Q: The target is a metal-dependent transcriptional regulator from Eggerthella, possibly just one domain of it, and the binder is a nanobody. Residues are numbered sequentially along each chain. Here are the two sequences.

Target: MTLSESREDYLENLLILETRSGGFVRQVDMASRMGFSKASISKAMSSLSAEGYVEFRPRGLVRLSNGGTQNR

Starting nanobody: EVQLVESGGGLVQTGGSLRLSCTASGSISSISIMGWYRQVPGTQYELVAGIINGRVIVYEDSVKGRFTISRDNAKNTLYLQMNSLKPEDTGMYYCAGRESGLDSYSWGQGTQVTVSS

Here is the predicted structure of the unmutated complex.
């Protein structure tokens, strides 16, 4: 439950920032909003990407996945 | 692009309930990211509740246990059931979503919710 709640917090904040930016979010802005280090955000985004929830783009950009990738 | 239309807002007393509806012009199942947002004038929009990829539901901490987001694909409608309403829930409520394959969000025009003490 603790990991699931942390995951929801990251996804919630990513959704908030996505809607404000119109699509893509800088990881530094996630770090600033949540009060975490850039390293912690990067690790969380990598974990969520492995679960199929986050897409990476160049220059540190991320967004919520459109749901096209399946986990194996 | 999908069009979203909100309804169900109104005036209600503290402790009361409202159900908001957001009807989509196309298939709601193609809108991979959807949510309800609210704004008190002079502030940024706040996420109230969201559905991510049709599977993960998130809620703002202040509404957990009181609000329930759900969708009915047959009616192309997203719902927000709001129970145990408080004056601080007062605001303009918006539905917004991003279709699969698109980069931008579509927003409704909003529905006012006012909770009197």
């Amino acid at each position: 439950m603790t990991l699931s709640e942390s995951r929801e917090d990251y996804l919630e904040n990513l959704l908030i920032l996505e809607t404000r930016s119109g699509g893509f979010v800088r990881q530094v802005d996630m770090a600033s909003r949540m009060g975490f280090s850039k390293a912690s955000i990067s690790k969380a985004m990598s974990s969520l990407s492995a679960e199929g929830y986050v897409e990476f783009r160049p220059r540190g950009l991320v967004r919520l996945s459109n749901g096209g990738t399946q986990n194996r | 692009e999908v069009q979203l239309v909100e309804s169900g807002g109104g005036l209600v007393q503290t402790g009361g309930s409202l159900r908001l509806s957001c009807t989509a012009s196309g298939s709601i199942s193609s809108i991979s990211i959807m949510g309800w947002y609210r704004q008190v004038p002079g502030t940024q929009y706040e996420l109230v509740a969201g559905i991510i990829n049709g599977r993960v539901i998130v809620y703002e901490d202040s509404v957990k246990g009181r609000f329930t987001i759900s969708r009915d694909n047959a009616k192309n409608t997203l719902y927000l059931q709001m129970n145990s309403l408080k004056p601080e829930d007062t605001g303009m409520y918006y539905c917004a979503g991003r279709e699969s394959g698109l980069d931008s969000y579509s927003w409704g025009q909003g529905t006012q919710v006012t909770v009197s003490s």

Both the structures and the effects on binding come from computer models that score the interface; nothing here was measured. The first step makes one mutation to the start, G101W in CDR3. What does it do?

A: It leaves predicted binding about where it was, so the start remains the best design so far. G101 has only marginal contact with the target's N66. W101 lies against the target's R72 instead, and the backbone of the binder's S100 gains an H-bond to N66. Perhaps the new contact adds little because R72 offers a charged, mobile surface rather than a greasy pocket.

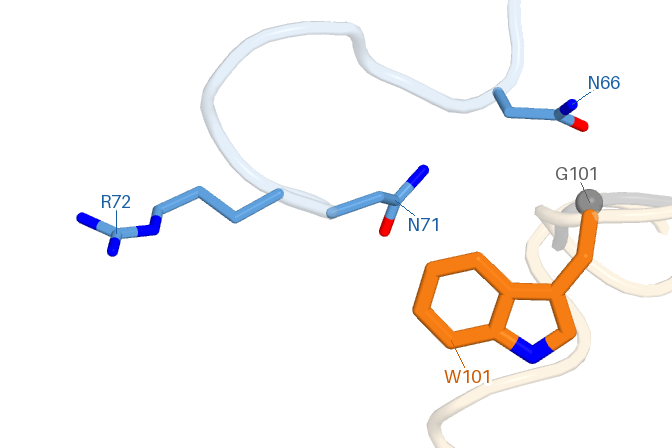
Close-up of G101W, with the old side chain in gray, the new one in orange and the target's N66, N71 and R72 in blue. Each close-up shows one of several predicted models, with close polar atoms joined by dashes; the discussion ignores those that don't recur across predictions.

Q: The next step goes back to the start and makes two mutations, N53Q in CDR2 and S104T in CDR3. How does the pair fare?

A: The pair is predicted to strengthen binding by a large margin, and both mutations are carried forward. N53 only grazes the target's loops. Q53 makes side-chain H-bonds to the backbone of the target's G52 and S65, and rests against Y53, N66 and G67. Residue 104 has slight contact with the target's G22 before and after. The longer amide side chain at 53 probably accounts for much of the gain, since it reaches polar backbone groups, but the two mutations are not separated here.

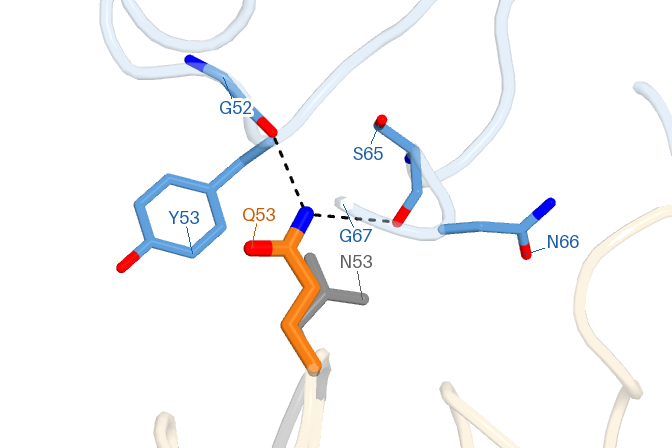
Close-up of N53Q, with the target's G52, Y53, S65, N66 and G67.

Q: On that new best design, the following step combines G101Q and Y105W, both in CDR3. What is the result?

A: The modelled interface scores level with the best design so far, which stays as it was. Q101 finds no lasting contact with the target. W105 does what Y105 did: it packs against the target's L15, E18 and T19 and keeps an H-bond to E18. The backbone H-bond from the binder's L102 to the target's R63 disappears. Swapping one large aromatic that can H-bond for another may simply change little.

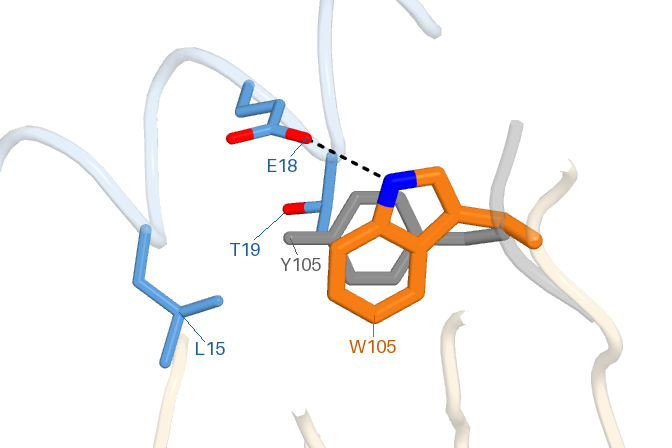
Close-up of Y105W, with the target's L15, E18 and T19.

Q: Now a single mutation in CDR1, S32R, on the same best design. Does it change anything?

A: Hardly: predicted binding is about the same, and S32 is kept for now. S32 has an H-bond to the target's N66 and packs on it. R32 still packs there, but its side chain now bonds to the backbone of N66. Meanwhile the binder's R98 loses its own H-bond to N66. One contact gained and another lost on the same target residue may roughly cancel.

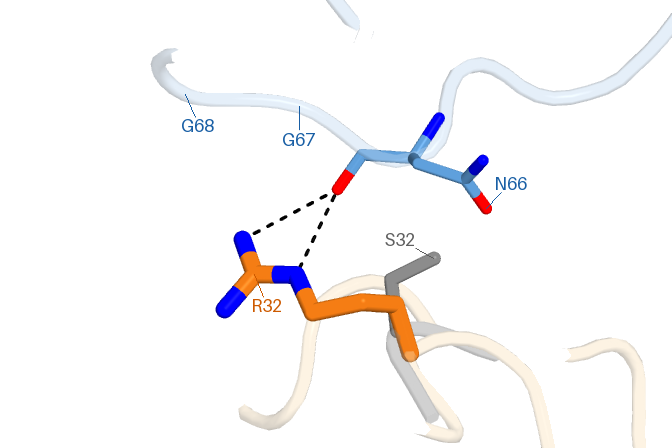
Close-up of S32R, with the target's N66, G67 and G68.

Q: The next step pairs V56K in CDR2 with Y105W in CDR3, again on the best design so far. How does it score?

A: It scores above the best design so far, a plain improvement, and both mutations are carried forward. V56 packs only on the target's Y53. K56 keeps that contact, adds L11, and forms a salt bridge with E8. W105 holds the H-bond to E18 and the packing on E18 and T19, though not the packing on L15. Around them, the binder's Y37 gains a side-chain H-bond to the backbone of the target's L15, I52 reaches L15, and V58 reaches L11. A positive side chain facing the negative E8 is a likely contributor, but the pair was tested together.

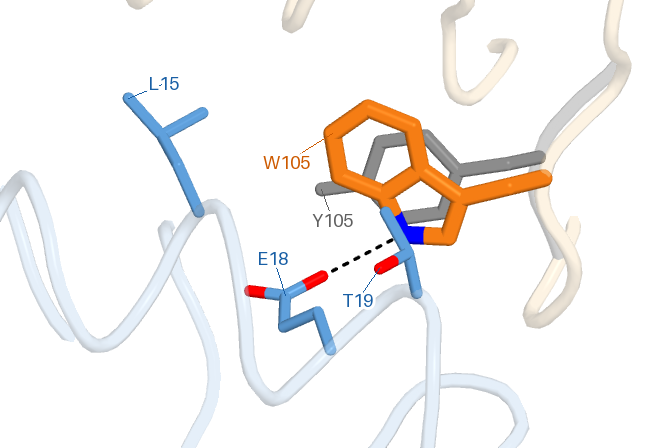
Close-up of Y105W, with the target's L15, E18 and T19.

Q: With K56 and W105 in place, V58F is tried alone in CDR2. What happens?

A: The modelled interface deteriorates badly, so V58 stays. V58 packs on the target's L11, while F58 covers more: E8, L11 and E12. The binder's S32 and S100 also gain contacts with N66. Yet the framework pays: Y45 loses both its H-bond to the target's T19 and its packing there, and E46 loses its salt bridge with R33. The bulkier ring probably shifts the binder enough to loosen that side of the interface.

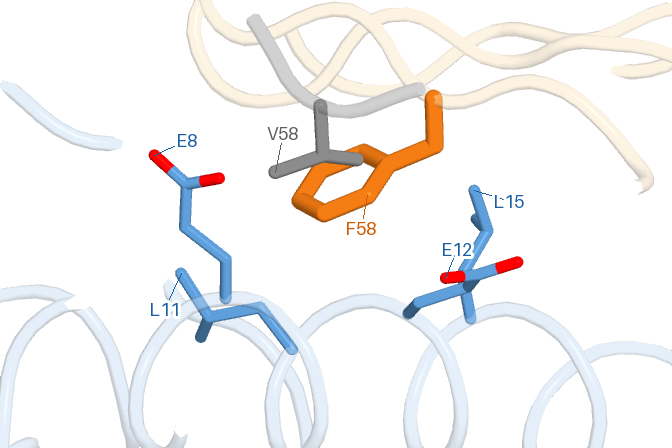
Close-up of V58F, with the target's E8, L11, E12 and L15.

Q: Two CDR3 mutations come next, S100P and W105Y, the second returning residue 105 to its starting identity. Where does that leave the design?

A: Where it was, as far as the predictions can tell, and neither mutation is kept. S100 has slight contact with the target's N66, and P100 packs on it. Y105 preserves the H-bond to E18 and the packing on E18 and T19, while the binder's T104 now packs on G22. Tyrosine and tryptophan again look nearly interchangeable at 105, which hints that K56 mattered more in the step that introduced it with W105.

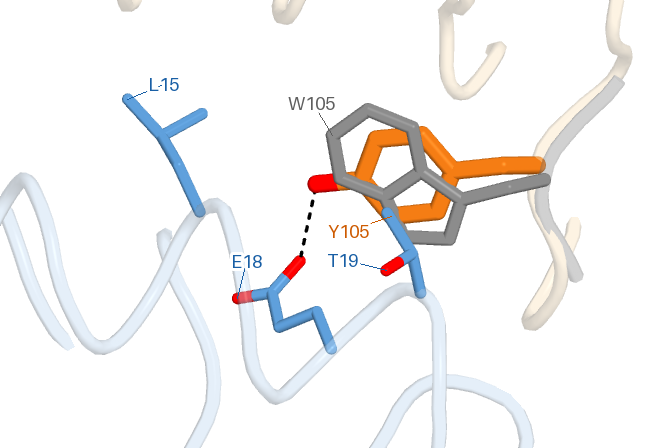
Close-up of W105Y, with the target's L15, E18 and T19.

Q: S32R now returns as a single mutation, this time on the design that carries K56 and W105. Is the answer the same as before?

A: No. This time it is predicted to strengthen binding, plainly though not hugely, and R32 is carried forward. The local change matches the earlier one: the H-bond from residue 32 moves to the backbone of the target's N66, and packing on N66 continues. The difference is that the binder's R98 does not lose its H-bond to N66 here. That may be why the mutation now pays, and it shows that a mutation's value can depend on the residues around it.

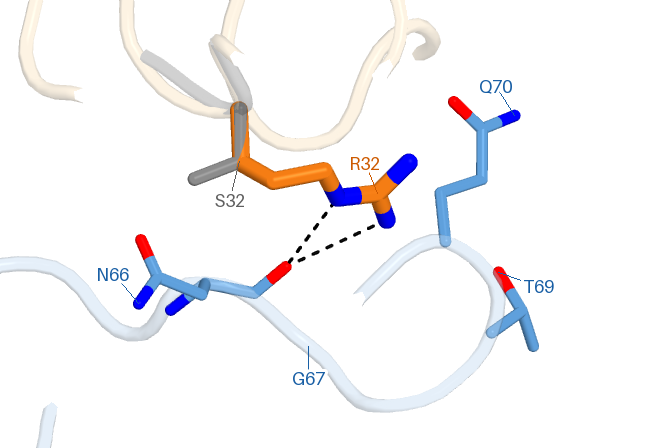
Close-up of S32R, with the target's N66, G67, T69 and Q70.

Q: The next step joins I33V in CDR1 and K56A in CDR2. What do the predictions say?

A: Binding is predicted to weaken greatly, and the best design so far is unchanged. V33 still packs on the target's L64, as I33 does. A56 keeps only the contact with Y53, giving up the salt bridge with E8 and the packing on L11. K56 does sit near the target's R7, a like charge, but the loss of its other contacts probably outweighs any relief from that. The slightly smaller V33 could also contribute.

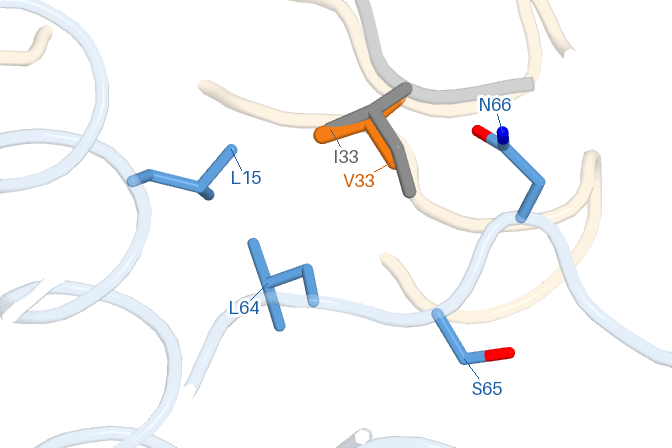
Close-up of I33V, with the target's L15, L64, S65 and N66.

Q: Residue 56 changes again, now as K56F, together with L102Q in CDR3. How does this pair compare?

A: It scores below the best design so far, a clear loss but a smaller one than in the previous step. F56 retains the packing on the target's L11 and Y53 but cannot make the salt bridge with E8. L102 has slight contact with R63, and Q102 gains a backbone H-bond to it. The missing charge at 56 is the likelier cause, though L102Q was not tested separately.

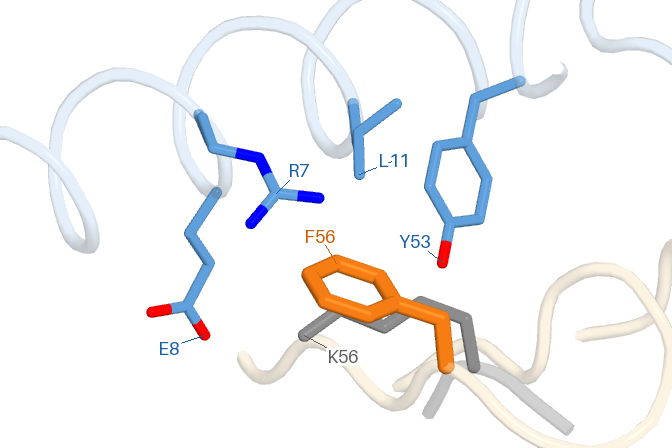
Close-up of K56F, with the target's R7, E8, L11 and Y53.

Q: D103S and T104S, neighbours in CDR3, are the next pair. What is the outcome?

A: Predicted binding is essentially unchanged, and D103 and T104 remain. D103 has a salt bridge with the target's R63 and packs on F24. S103 only skims G22, G23, F24 and R63, and residue 104 has faint contact with G22 either way. Losing an apparent salt bridge at so little cost suggests that this one contributes little, perhaps because it sits in a water-exposed place.

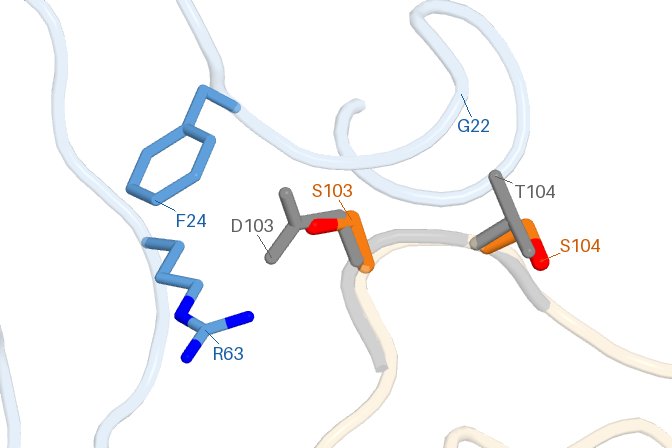
Close-up of D103S and T104S, with the target's G22, F24 and R63.

Q: D103S appears once more, now with I57K in CDR2. Does the new partner matter?

A: Not noticeably; the modelled interface holds steady, and neither mutation is adopted. Both I57 and K57 have only marginal contact with the target's E8, so the added positive charge forms no salt bridge there. S103 again gives up the one with R63. The binder's D61 also ends up near the target's D9, a like charge. Peripheral contacts like these seem to carry little weight.

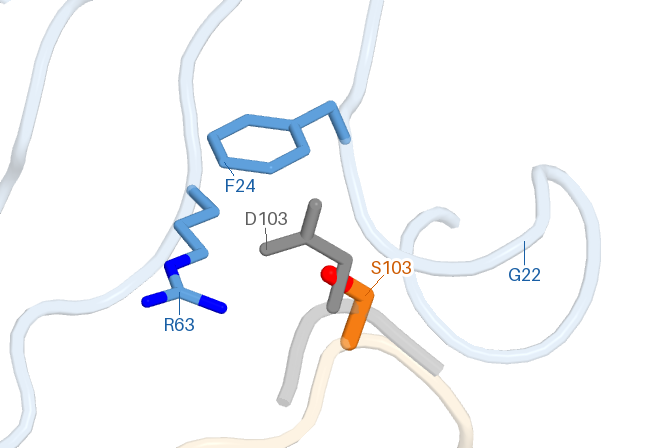
Close-up of D103S, with the target's G22, F24 and R63.

Q: The next step changes M34S in CDR1 and Y59N in CDR2. What becomes of the interface?

A: It is predicted to become far weaker, so M34 and Y59 stay. Neither residue does much at the target directly: residue 34 just reaches L15 before and after, and Y59 grazes E12 while N59 packs on it. There are even gains, with the binder's R55 bridging to E8 and I57 packing on E8 and L11. But Y45 loses its packing on T19, and E46 loses its salt bridges with R20 and R33. Replacing two large side chains with small polar ones may disturb the nanobody's own packing; the pair leaves open which matters more.

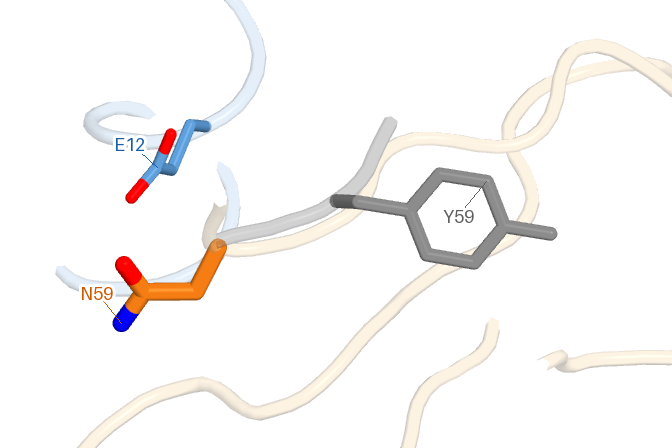
Close-up of Y59N, with the target's E12.

Q: I52T in CDR2 is now combined with D103S. How does that design do?

A: Very poorly: it falls far below the best design so far, which stands. The model no longer places this variant reliably on the target, so its new contacts cannot be read. Before the change, I52 packs on the target's L11, L15, Y53 and L64. D103S made little difference in two other pairs, so I52T is the main suspect, plausibly because threonine is smaller and more polar in a greasy spot.

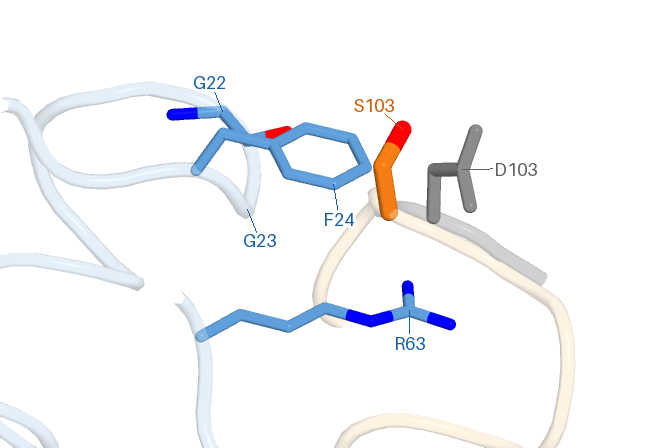
Close-up of D103S, the variant laid onto the earlier design's pose, with the target's G22, G23, F24 and R63.

Q: Next come R55G in CDR2 and L102A in CDR3. What is predicted?

A: A large loss of binding, and neither mutation is kept. R55 packs on the target's Y53, whereas G55 has no side chain to do so. Residue 102 has slight contact with R63 both ways. The damage spreads: the binder's Q53 loses its H-bonds to the backbone of G52 and S65, and E46 loses its salt bridge with R20. Glycine may also make the CDR2 loop too flexible to hold Q53 in place, but the pair is not separated.

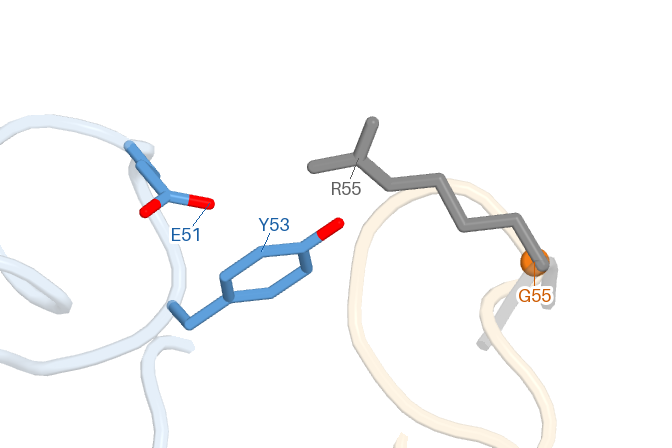
Close-up of R55G, with the target's E51 and Y53.

Q: R55 changes again, to leucine, alongside V58Y, also in CDR2. Any better?

A: No, the modelled interface again scores far below the best design so far, and both originals are retained. No dependable placement comes out, so the new contacts are unknown. What was there is clear: R55 packs on the target's Y53, and V58 on L11 and E12. V58F alone was also very costly, so a bulky ring at 58 is a reasonable suspect, but R55L may share the blame.

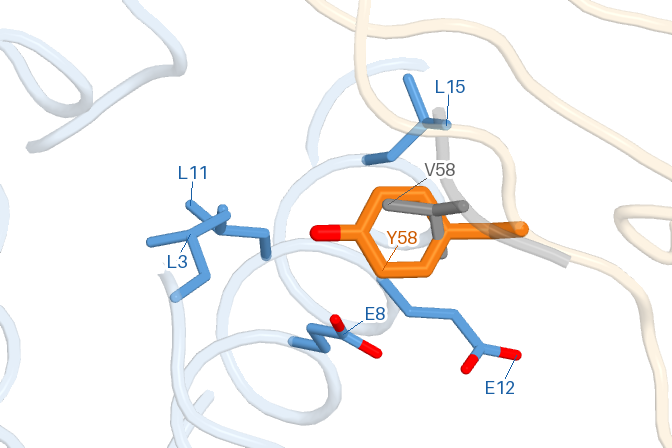
Close-up of V58Y, with the target's L3, E8, L11, E12 and L15.

Q: And S29N in CDR1 with I52N in CDR2?

A: This pair too is predicted to weaken binding severely, and the best design so far stays in place. The model again gives no trustworthy position for the variant. S29 has no steady contact with the target, while I52 sits among L11, L15, Y53 and L64. Putting a polar amide among those mostly greasy neighbours is the likelier problem, in line with the threonine result.

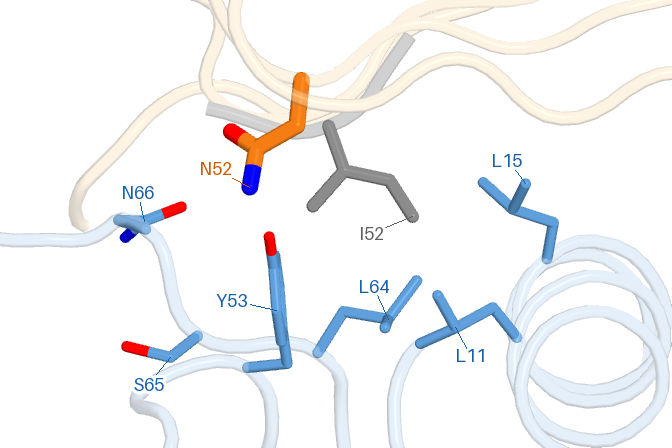
Close-up of I52N, the variant laid onto the earlier design's pose, with the target's L11, L15, Y53, L64, S65 and N66.

Q: Which design comes out best overall, and what does it carry?

A: It is the one reached when S32R was added to K56 and W105. Relative to the start it has S32R, N53Q, V56K, S104T and Y105W, and it is predicted to bind far better.

Final design: EVQLVESGGGLVQTGGSLRLSCTASGSISSIRIMGWYRQVPGTQYELVAGIIQGRKIVYEDSVKGRFTISRDNAKNTLYLQMNSLKPEDTGMYYCAGRESGLDTWSWGQGTQVTVSS

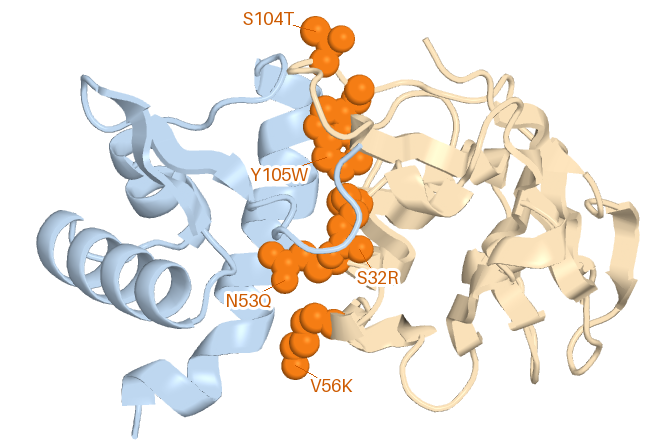
The whole final complex, with the target in pale blue, the binder in pale orange and the side chains that differ from the start as orange spheres.

Q: What, then, does this target want from a binder?

A: The predictions favor a greasy centre ringed by well-placed polar and charged contacts. At the centre, I52 packs on the target's L11, L15, Y53 and L64. Keep it hydrophobic: both polar replacements did very badly, though each had a partner. V58 beside it should stay compact, since phenylalanine alone was very costly.

Around that core, position 56 favors a long positive side chain that can pair with E8 and still cover L11 and Y53. Alanine and phenylalanine both scored lower, again in pairs. Position 53 favors glutamine, which reaches the backbone of G52 and S65, although its gain came together with S104T. Arginine at 32 suits the backbone of N66, but it helped only once K56 and W105 were present. Position 105 wants a large aromatic that can H-bond to E18; tyrosine and tryptophan look about equal.

Keep R55, M34 and Y59 unless single mutations show otherwise, because every pair that changed them lost heavily. Watch Y45 and E46 too: they were never mutated, but their contacts with T19, R20 and R33 were often lost in failing designs. Positions 101 and 103 look tolerant, so they promise little gain. Above all, avoid judging a mutation by its new contacts alone: V58F added several and still scored far worse.